The surface that this antibody Fv covers, on an iron-sulfur cluster assembly protein from Chloroflexota, centers on a loop with an exposed glutamate. A largely hydrophobic helical patch lies to one side, and a stretch rich in leucine, methionine and proline lies to the other. All structures and binding outcomes here come from computational prediction, not from experiment.

Target: MVGIEIVLKAKPTLFSKPEIMIDEKRVYDALRTVYDPEFTMDIVELNMVKRVEIEGTRVIVDLVLTTPFCPMAPFIKLKVERAIRQAIPEVTEVVTHVLDEKWDPPDVLGPMEMVYPDFVNAQPLT

Starting design: VH: QVQLKQSGPGLVQPSQSLSITCTVSGFPLARYAMHWVRQSPGKGLEWLGVITMLGQPRYNTPFTSRLSINKDNSKSQVFFKMNSLQSNDTAIYYCARQQVLYEPGNQYWGQGTLVTVSA VL: DILLTQSPVILSVSPGERVSFSCRASQSIDKLLHWYQQRTNGSPRLLIKYAKYSESGIPSRFSGSGSGTDFTLSINSVESEDIADYYCQQIFTQPRTFGAGTKLELK

Computed backbone of the complex, before any changes:
């Protein structure tokens, strides 16, 4: 009886290295807590998240910002990293890429030129 | 010209409700988030909440159970309602348009509504 | 909630002097800080956004600097119309919070 119990306890090595599986849904749920400071809407709803890639415990997020040359890019990247690390403790690295492409606003916002008349030709604040 | 006009000052009895209408002109209400802020001697400037372009409200935690923010884009009006007022709710209440990075992007504030809760 | 500590409580200066207002955050807020002016009986007025960018129409004598936890608003030559209360606000996370303010007065 005791020998069997000792052998069973020694077998945890068969399960001592479970593969860490970071669920893409968990990443998107974390990203929904990140808000654009001007729209006050989350970056997933705003169609700012173009891609999520998971490589083991490394998460890669591709973003498009609502304005070209946005001075808030470092803030958005920081909030993305913090949100993912807080929601998914097993993540060891977050890489955030800001893509060089125009934001494609979600249909619910309607024509964005009415809100930001120079949006497509915006320049950084000086 | 952009204007935010708030309904007039109010005297409110304890435990009653406060309603303020912020009527906007010079911009499409559907394209800007609208904030509510109050100012009191005890707590200074205090952010109360926001209503998004799509009409989704978010509230500062202490007010979640008694604050309601709604809007009607066709009337260019934002509605603020707060229940169960007490004397420490005496303050000037403001609506404000969210600023944006590019022109025309300035932040605009209403004139404020003084609300006095009688002791 | 993120606490913003403004110092000093009161600044007394002569016209033409340079003055600086301090705002310290309880945690890093990157550059997500706004500065406001409020004159007696007036509504708050946004002066400086995202730590250093002036709102359109703000006189050039106003400037902002800082990142992380320590922020400064400066007026390089104070004018009589600058007599007001000055507030910082963080917009890094909700709820957005304000400092308690610094009163600017003339000697």
């Amino acid at each position: 009886m005791v020998g069997i119990e000792i052998v069973l306890k020694a077998k945890p090595t068969l399960f001592s290295k479970p593969e860490i599986m970071i669920d893409e849904k968990r990443v998107y749920d974390a990203l929904r807590t990140v808000y654009d400071p001007e729209f006050t809407m989350d970056i997933v709803e705003l169609n700012m998240v173009k891609r999520v890639e998971i490589e083991g415990t490394r998460v890669i997020v591709d973003l498009v910002l609502t304005t070209p040359f946005c001075p808030m890019a470092p803030f958005i990247k920081l909030k993305v990293e913090r949100a993912i690390r807080q929601a998914i403790p097993e993540v060891t690295e977050v890489v955030t890429h800001v893509l060089d492409e125009k934001w494609d606003p979600p249909d619910v916002l309607g024509p964005m030129e009415m809100v930001y008349p120079d949006f497509v030709n915006a320049q950084p604040l000086t | 010209q952009v204007q935010l006009k708030q309904s007039g000052p109010g005297l409110v009895q304890p435990s009653q409700s406060l309603s303020i209408t912020c009527t906007v002109s010079g911009f499409p209400l559907a394209r800007y988030a609208m904030h509510w802020v109050r100012q009191s001697p005890g707590k200074g400037l205090e952010w109360l909440g926001v209503i998004t372009m799509l009409g989704q409200p978010r509230y500062n935690t202490p007010f979640t159970s008694r604050l309601s923010i709604n809007k009607d884009n066709s009337k260019s009006q934002v509605f603020f309602k707060m229940n169960s007022l007490q004397s420490n709710d005496t303050a000037i209440y403001y609506c404000a348009r969210q600023q944006v990075l590019y022109e025309p992007g300035n932040q605009y504030w209403g004139q404020g509504t003084l609300v006095t809760v009688s002791a | 909630d993120i606490l913003l500590t403004q110092s000093p409580v009161i600044l007394s200066v002569s016209p033409g002097e340079r003055v600086s207002f301090s705002c310290r955050a309880s945690q890093s807020i990157d550059k997500l800080l706004h500065w406001y002016q409020q004159r007696t009986n007036g509504s708050p007025r946004l002066l400086i956004k995202y730590a250093k960018y002036s709102e359109s129409g703000i006189p050039s004598r106003f400037s902002g600097s800082g990142s992380g936890t320590d922020f400064t608003l400066s007026i390089n030559s104070v004018e009589s119309e600058d007599i007001a209360d000055y507030y910082c606000q963080q917009i890094f996370t909700q709820p957005r919070t304000f400092g308690a303010g610094t009163k600017l007065e003339l000697k």

HC and LC denote the binder's heavy and light chains, and numbering runs sequentially along each chain. At the start, HC CDR-H2 and CDR-H3 flank the target's P37–M41 loop, CDR-H1 reaches target L109, and the LC covers the target's P71–K79 patch. Each mutant is made from, and compared with, the best design so far, called the working design.

We begin with HC R31G+Y102G and LC Y50R+R96K. HC R31 hydrogen-bonds to the backbone of target L109, and HC Y102 grazes T67. LC Y50 bonds to target E38 and lies against M72, while LC R96 bonds to the P37 backbone. Predicted binding is sharply reduced, with no reliable pose. Disturbing several hydrogen bonds together may be too costly, but no single substitution can be blamed.

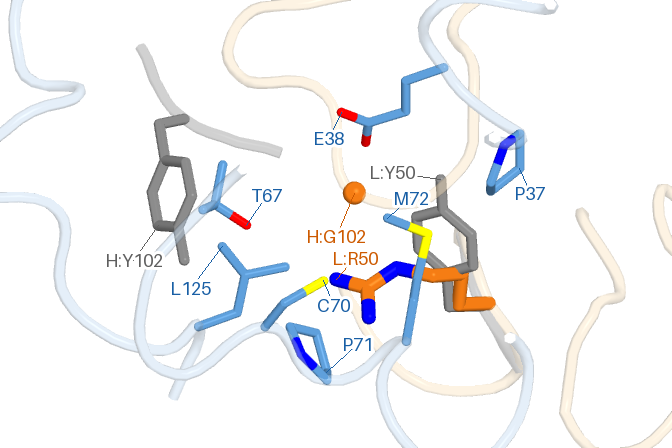
HC Y102G and LC Y50R overlaid on the earlier pose near target E38, T67 and M72, with old side chains gray, new ones orange and target residues blue. The close-ups each come from a single predicted structure, whose polar contacts are dashed; the text goes by what most predictions agree on, which may be fewer bonds.

The next mutant is HC V100Y with LC L32W+Y53W+T93K. HC V100 rests on target E38, LC L32 on F75 and LC Y53 on P71, while LC T93 brushes K79. Computed binding goes down steeply, and the placement becomes uncertain. Three larger aromatics may crowd the interface, and the new lysine may repel target K79.

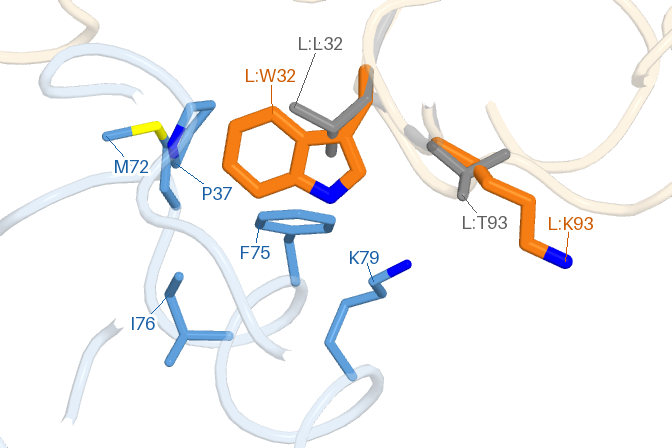
LC L32W+T93K overlaid on the earlier pose near target M72, F75 and K79.

In HC V50I+L54V+Y102N, V50 and Y102 make only glancing contact with target T40 and T67, whereas L54 nestles against M41, V108 and L109. This mutant is predicted to bind far more weakly and has no dependable pose. The shorter valine may fail to fill that hydrophobic site, though the other substitutions could matter as much.

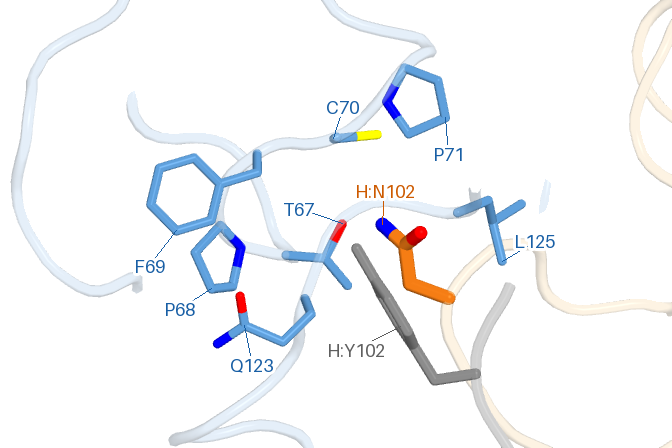
HC Y102N overlaid on the earlier pose near target T67, F69 and P71.

HC Q99R changes a single glutamine at the edge of target E38. The result is a large predicted loss, without a trustworthy pose. Arginine beside glutamate looks attractive on paper, and the contacts do not explain the outcome. Perhaps this CDR-H3 cannot accommodate the long side chain.

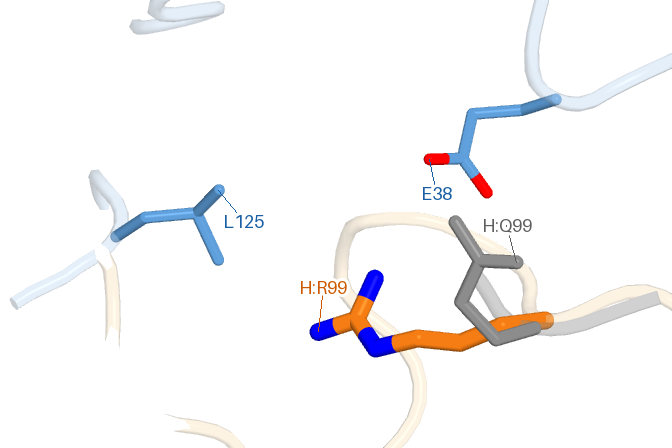
HC Q99R with target E38 and L125.

HC T52N replaces a threonine that sits against target T40 and M41. Predicted binding is improved, and this mutant becomes the working design. Asparagine keeps those contacts and adds a hydrogen bond to the T40 backbone, while HC R58 loses its own bond there. The short amide probably serves that backbone better than the long, flexible arginine.

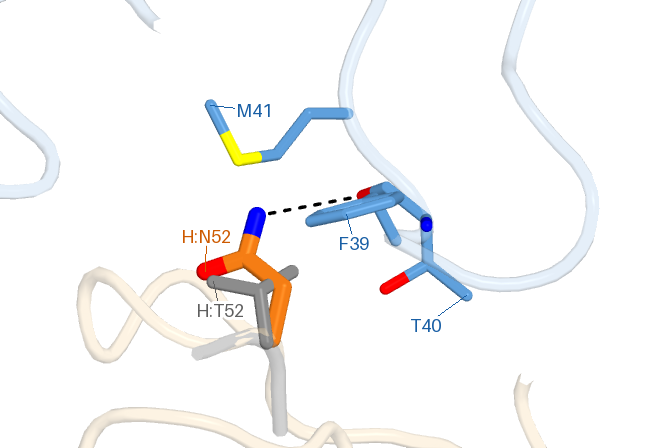
HC T52N beside target F39, T40 and M41.

Now consider HC N52S+R58Y+L101I with LC Y53P. HC N52 holds target T40 and M41, and HC R58 leans on Y35. HC L101 bonds through its backbone to target E38 and touches T67 and P71, the last shared with LC Y53. The mutant badly underperforms in silico and has no convincing placement. Serine may be too short to reach the T40 backbone, and proline may distort CDR-L2.

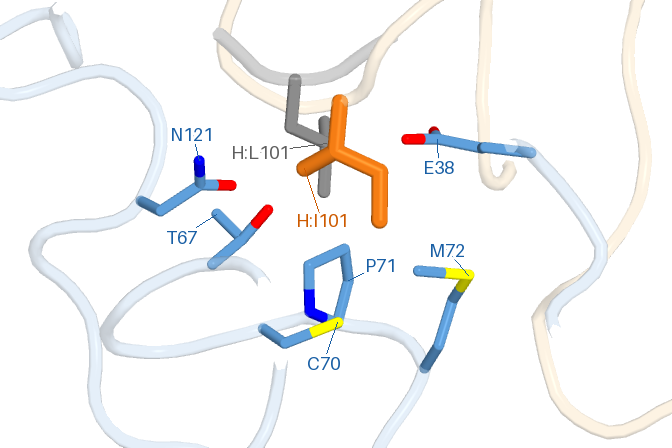
HC L101I overlaid on the earlier pose near target E38, T67 and P71.

HC Q98P+Q99R+E103G is paired with LC L32M. HC Q98 contacts target E38, which HC Q99 skims. HC E103 pairs backbones with target V115 and touches P117, and LC L32 meets F75. Computed binding drops a long way. The pose shifts, and although LC M32 adds target P37 and M72, HC P98 and R99 scarcely reach E38, HC G103 lacks the V115 bond, and HC L101 leaves P71. Proline and glycine may have reshaped CDR-H3 unfavorably.

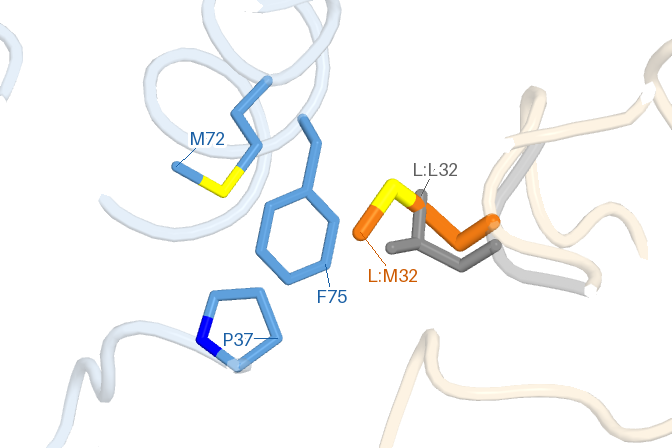
LC L32M with target P37, M72 and F75.

HC Q98N+V100L+L101R with LC Y53R alters three HC residues around target E38 and the LC tyrosine on P71. A large predicted loss follows, and the pose is unresolved. Both arginines replace residues lying on target P71, a nonpolar surface that probably offers little compensation for burying a charge.

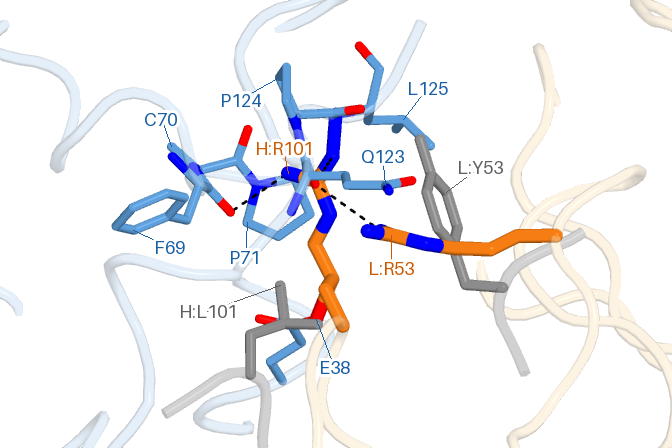
HC L101R and LC Y53R near target E38, F69 and P71.

LC L32E+Y50L+T93S changes the leucine on target F75, the tyrosine that bonds to E38 and covers P71 and M72, and the threonine near K79. Predicted binding is greatly reduced, with no credible pose. Glutamate is a poor partner for a phenyl ring, and leucine lacks tyrosine's hydroxyl, so either could be responsible.

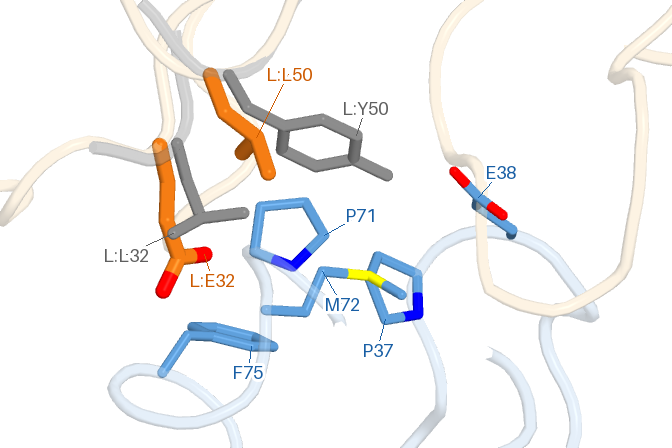
LC L32E+Y50L overlaid on the earlier pose near target E38, M72 and F75.

In HC M53P+R58H+P104K, M53 touches target F39, L109 and M112, R58 touches Y35, and P104 has no lasting partner. This mutant outperforms the working design in silico and replaces it. HC P53 fits against target F39, M41 and L109, HC H58 contacts Y35 and T40, and HC K104 forms a salt bridge with D118. A stiffer CDR-H2 and the charge pair are both plausible contributors.

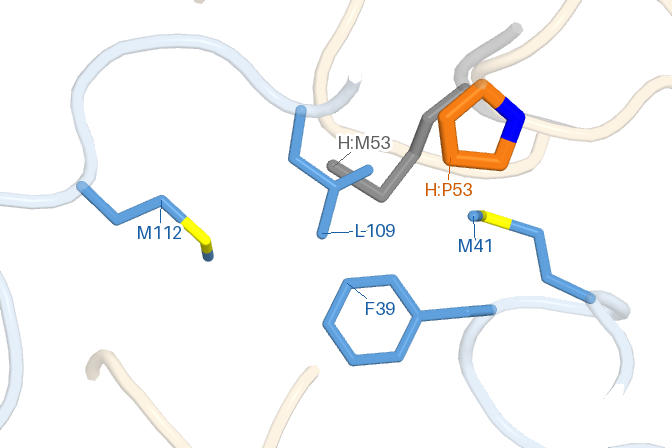
HC M53P among target F39, M41, L109 and M112.

HC P28S+E103N+K104S changes a proline with no regular target contact, a glutamate now just skirting target M112 and V115, and the lysine paired with D118. Predicted binding is essentially unchanged, so the working design stays. In a shifted pose the salt bridge disappears, while HC N103 bonds to the target backbone at P117, D118, N121 and Q123. These effects may roughly cancel.

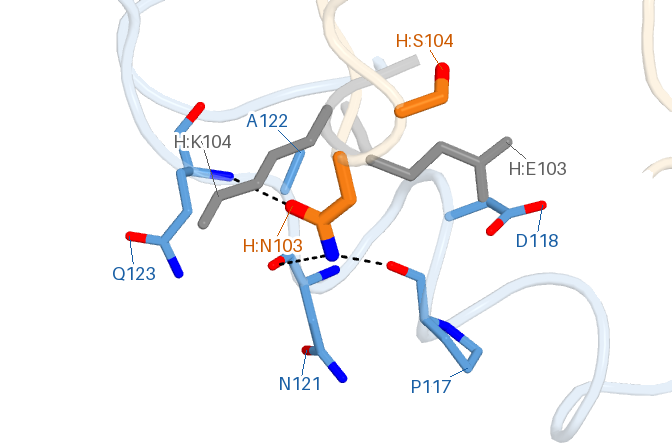
HC E103N+K104S near target P117, D118, N121 and Q123, with the old binder overlaid on the new pose.

Next comes HC Y102L with LC D30W+Y50F+Q94M. HC Y102 now lies against target W103, P105 and M112. LC D30 bonds to the target F75 backbone, LC Y50 bonds to E38, and LC Q94 grazes T40. Computed binding goes down. HC L102 moves to target F39 and M114, LC W30 covers P74, F75 and L78, and LC M94 remains marginal. LC F50 keeps target P71 and M72 but cannot bond to E38, a possible cause of the loss.

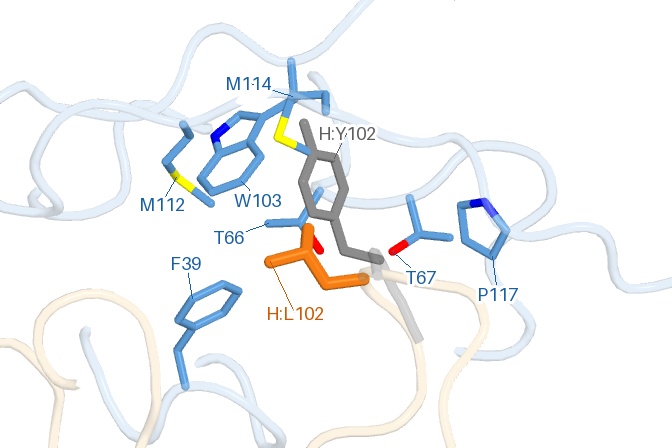
HC Y102L with target F39, W103, M112 and M114.

HC R31G removes a side chain that, in the working design, bonds to the backbone of target P111 and rests on M112. The mutant is predicted to bind much more weakly. Glycine hardly reaches target F39 and L109, the pose shifts, and HC Y102 loses W103 and M112, although HC P28 and Y32 find new contacts. The arginine appears to anchor this edge, and its removal may also have hurt the first mutant.

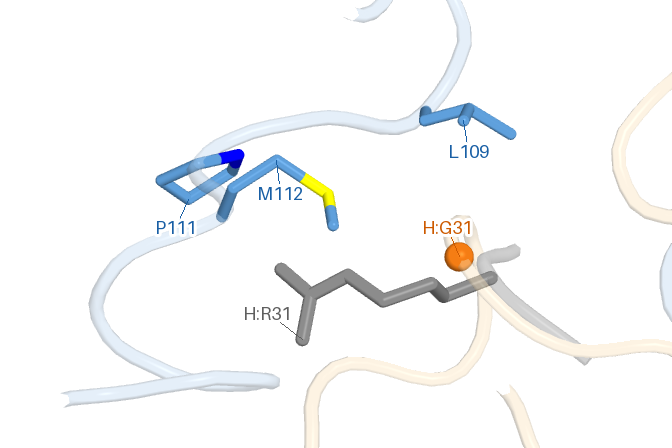
HC R31G near target L109, P111 and M112.

HC Q99R+Y102G+E103K is combined with LC D30L. HC Q99 and E103 only brush the target, at E38 and at M112 and V115 respectively. HC Y102 contacts target W103, P105 and M112, and LC D30 bonds to the F75 backbone. The outcome is a predicted gain, and the mutant becomes the working design. The pose shifts, with HC R99 lying along target E38 and F39 and bonding to the V115 backbone. HC G102 skims target Y116, HC K103 meets D118, and LC L30 covers P74, F75 and L78. Since HC Q99R alone gives a predicted loss in the starting design, context evidently matters. Removing the bulky HC Y102 may make room for the arginine, but no mutant tests that alone.

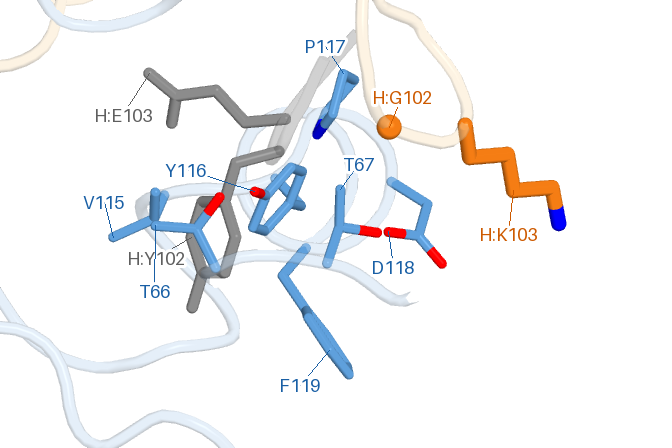
HC Y102G+E103K near target V115, Y116, P117 and D118.

This is the best design overall, carrying HC T52N+M53P+R58H+Q99R+Y102G+E103K+P104K and LC D30L. Its modelled interface is confident, and it is predicted to bind far more tightly than the starting design.

Final design: VH: QVQLKQSGPGLVQPSQSLSITCTVSGFPLARYAMHWVRQSPGKGLEWLGVINPLGQPHYNTPFTSRLSINKDNSKSQVFFKMNSLQSNDTAIYYCARQRVLGKKGNQYWGQGTLVTVSA VL: DILLTQSPVILSVSPGERVSFSCRASQSILKLLHWYQQRTNGSPRLLIKYAKYSESGIPSRFSGSGSGTDFTLSINSVESEDIADYYCQQIFTQPRTFGAGTKLELK

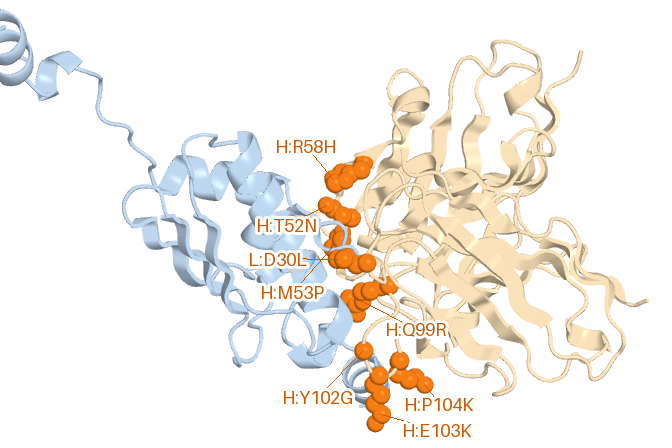
The final complex, with the target pale blue, the binder pale orange and side chains that differ from the start as orange spheres.

On this target, the predictions favor hydrogen bonds to the central loop with nonpolar contacts around them. Target E38 is held by the LC Y50 side chain and the backbones of HC V100 and L101, while LC R96 bonds to the P37 backbone. The clearest single-substitution evidence supports asparagine at HC 52, for the target T40 backbone, and arginine at HC 31, for the L109–M114 stretch.

Hydrophobic side chains suit the flanks: HC P53 and L54 around target M41, HC L101 and LC Y53 near F69, and LC L30, L32 and F92 around F75. Lysines at HC 103 and 104 appear compatible with target P117 and D118, although the salt bridge is not essential.

The predictions argue against glycine at HC 31 and against arginine at HC 99 in the unaltered CDR-H3. More tentatively, since these changes come only in combinations, they disfavor losing the LC Y50 hydroxyl, putting charges against target P71 or F75, and adding several bulky aromatics at once.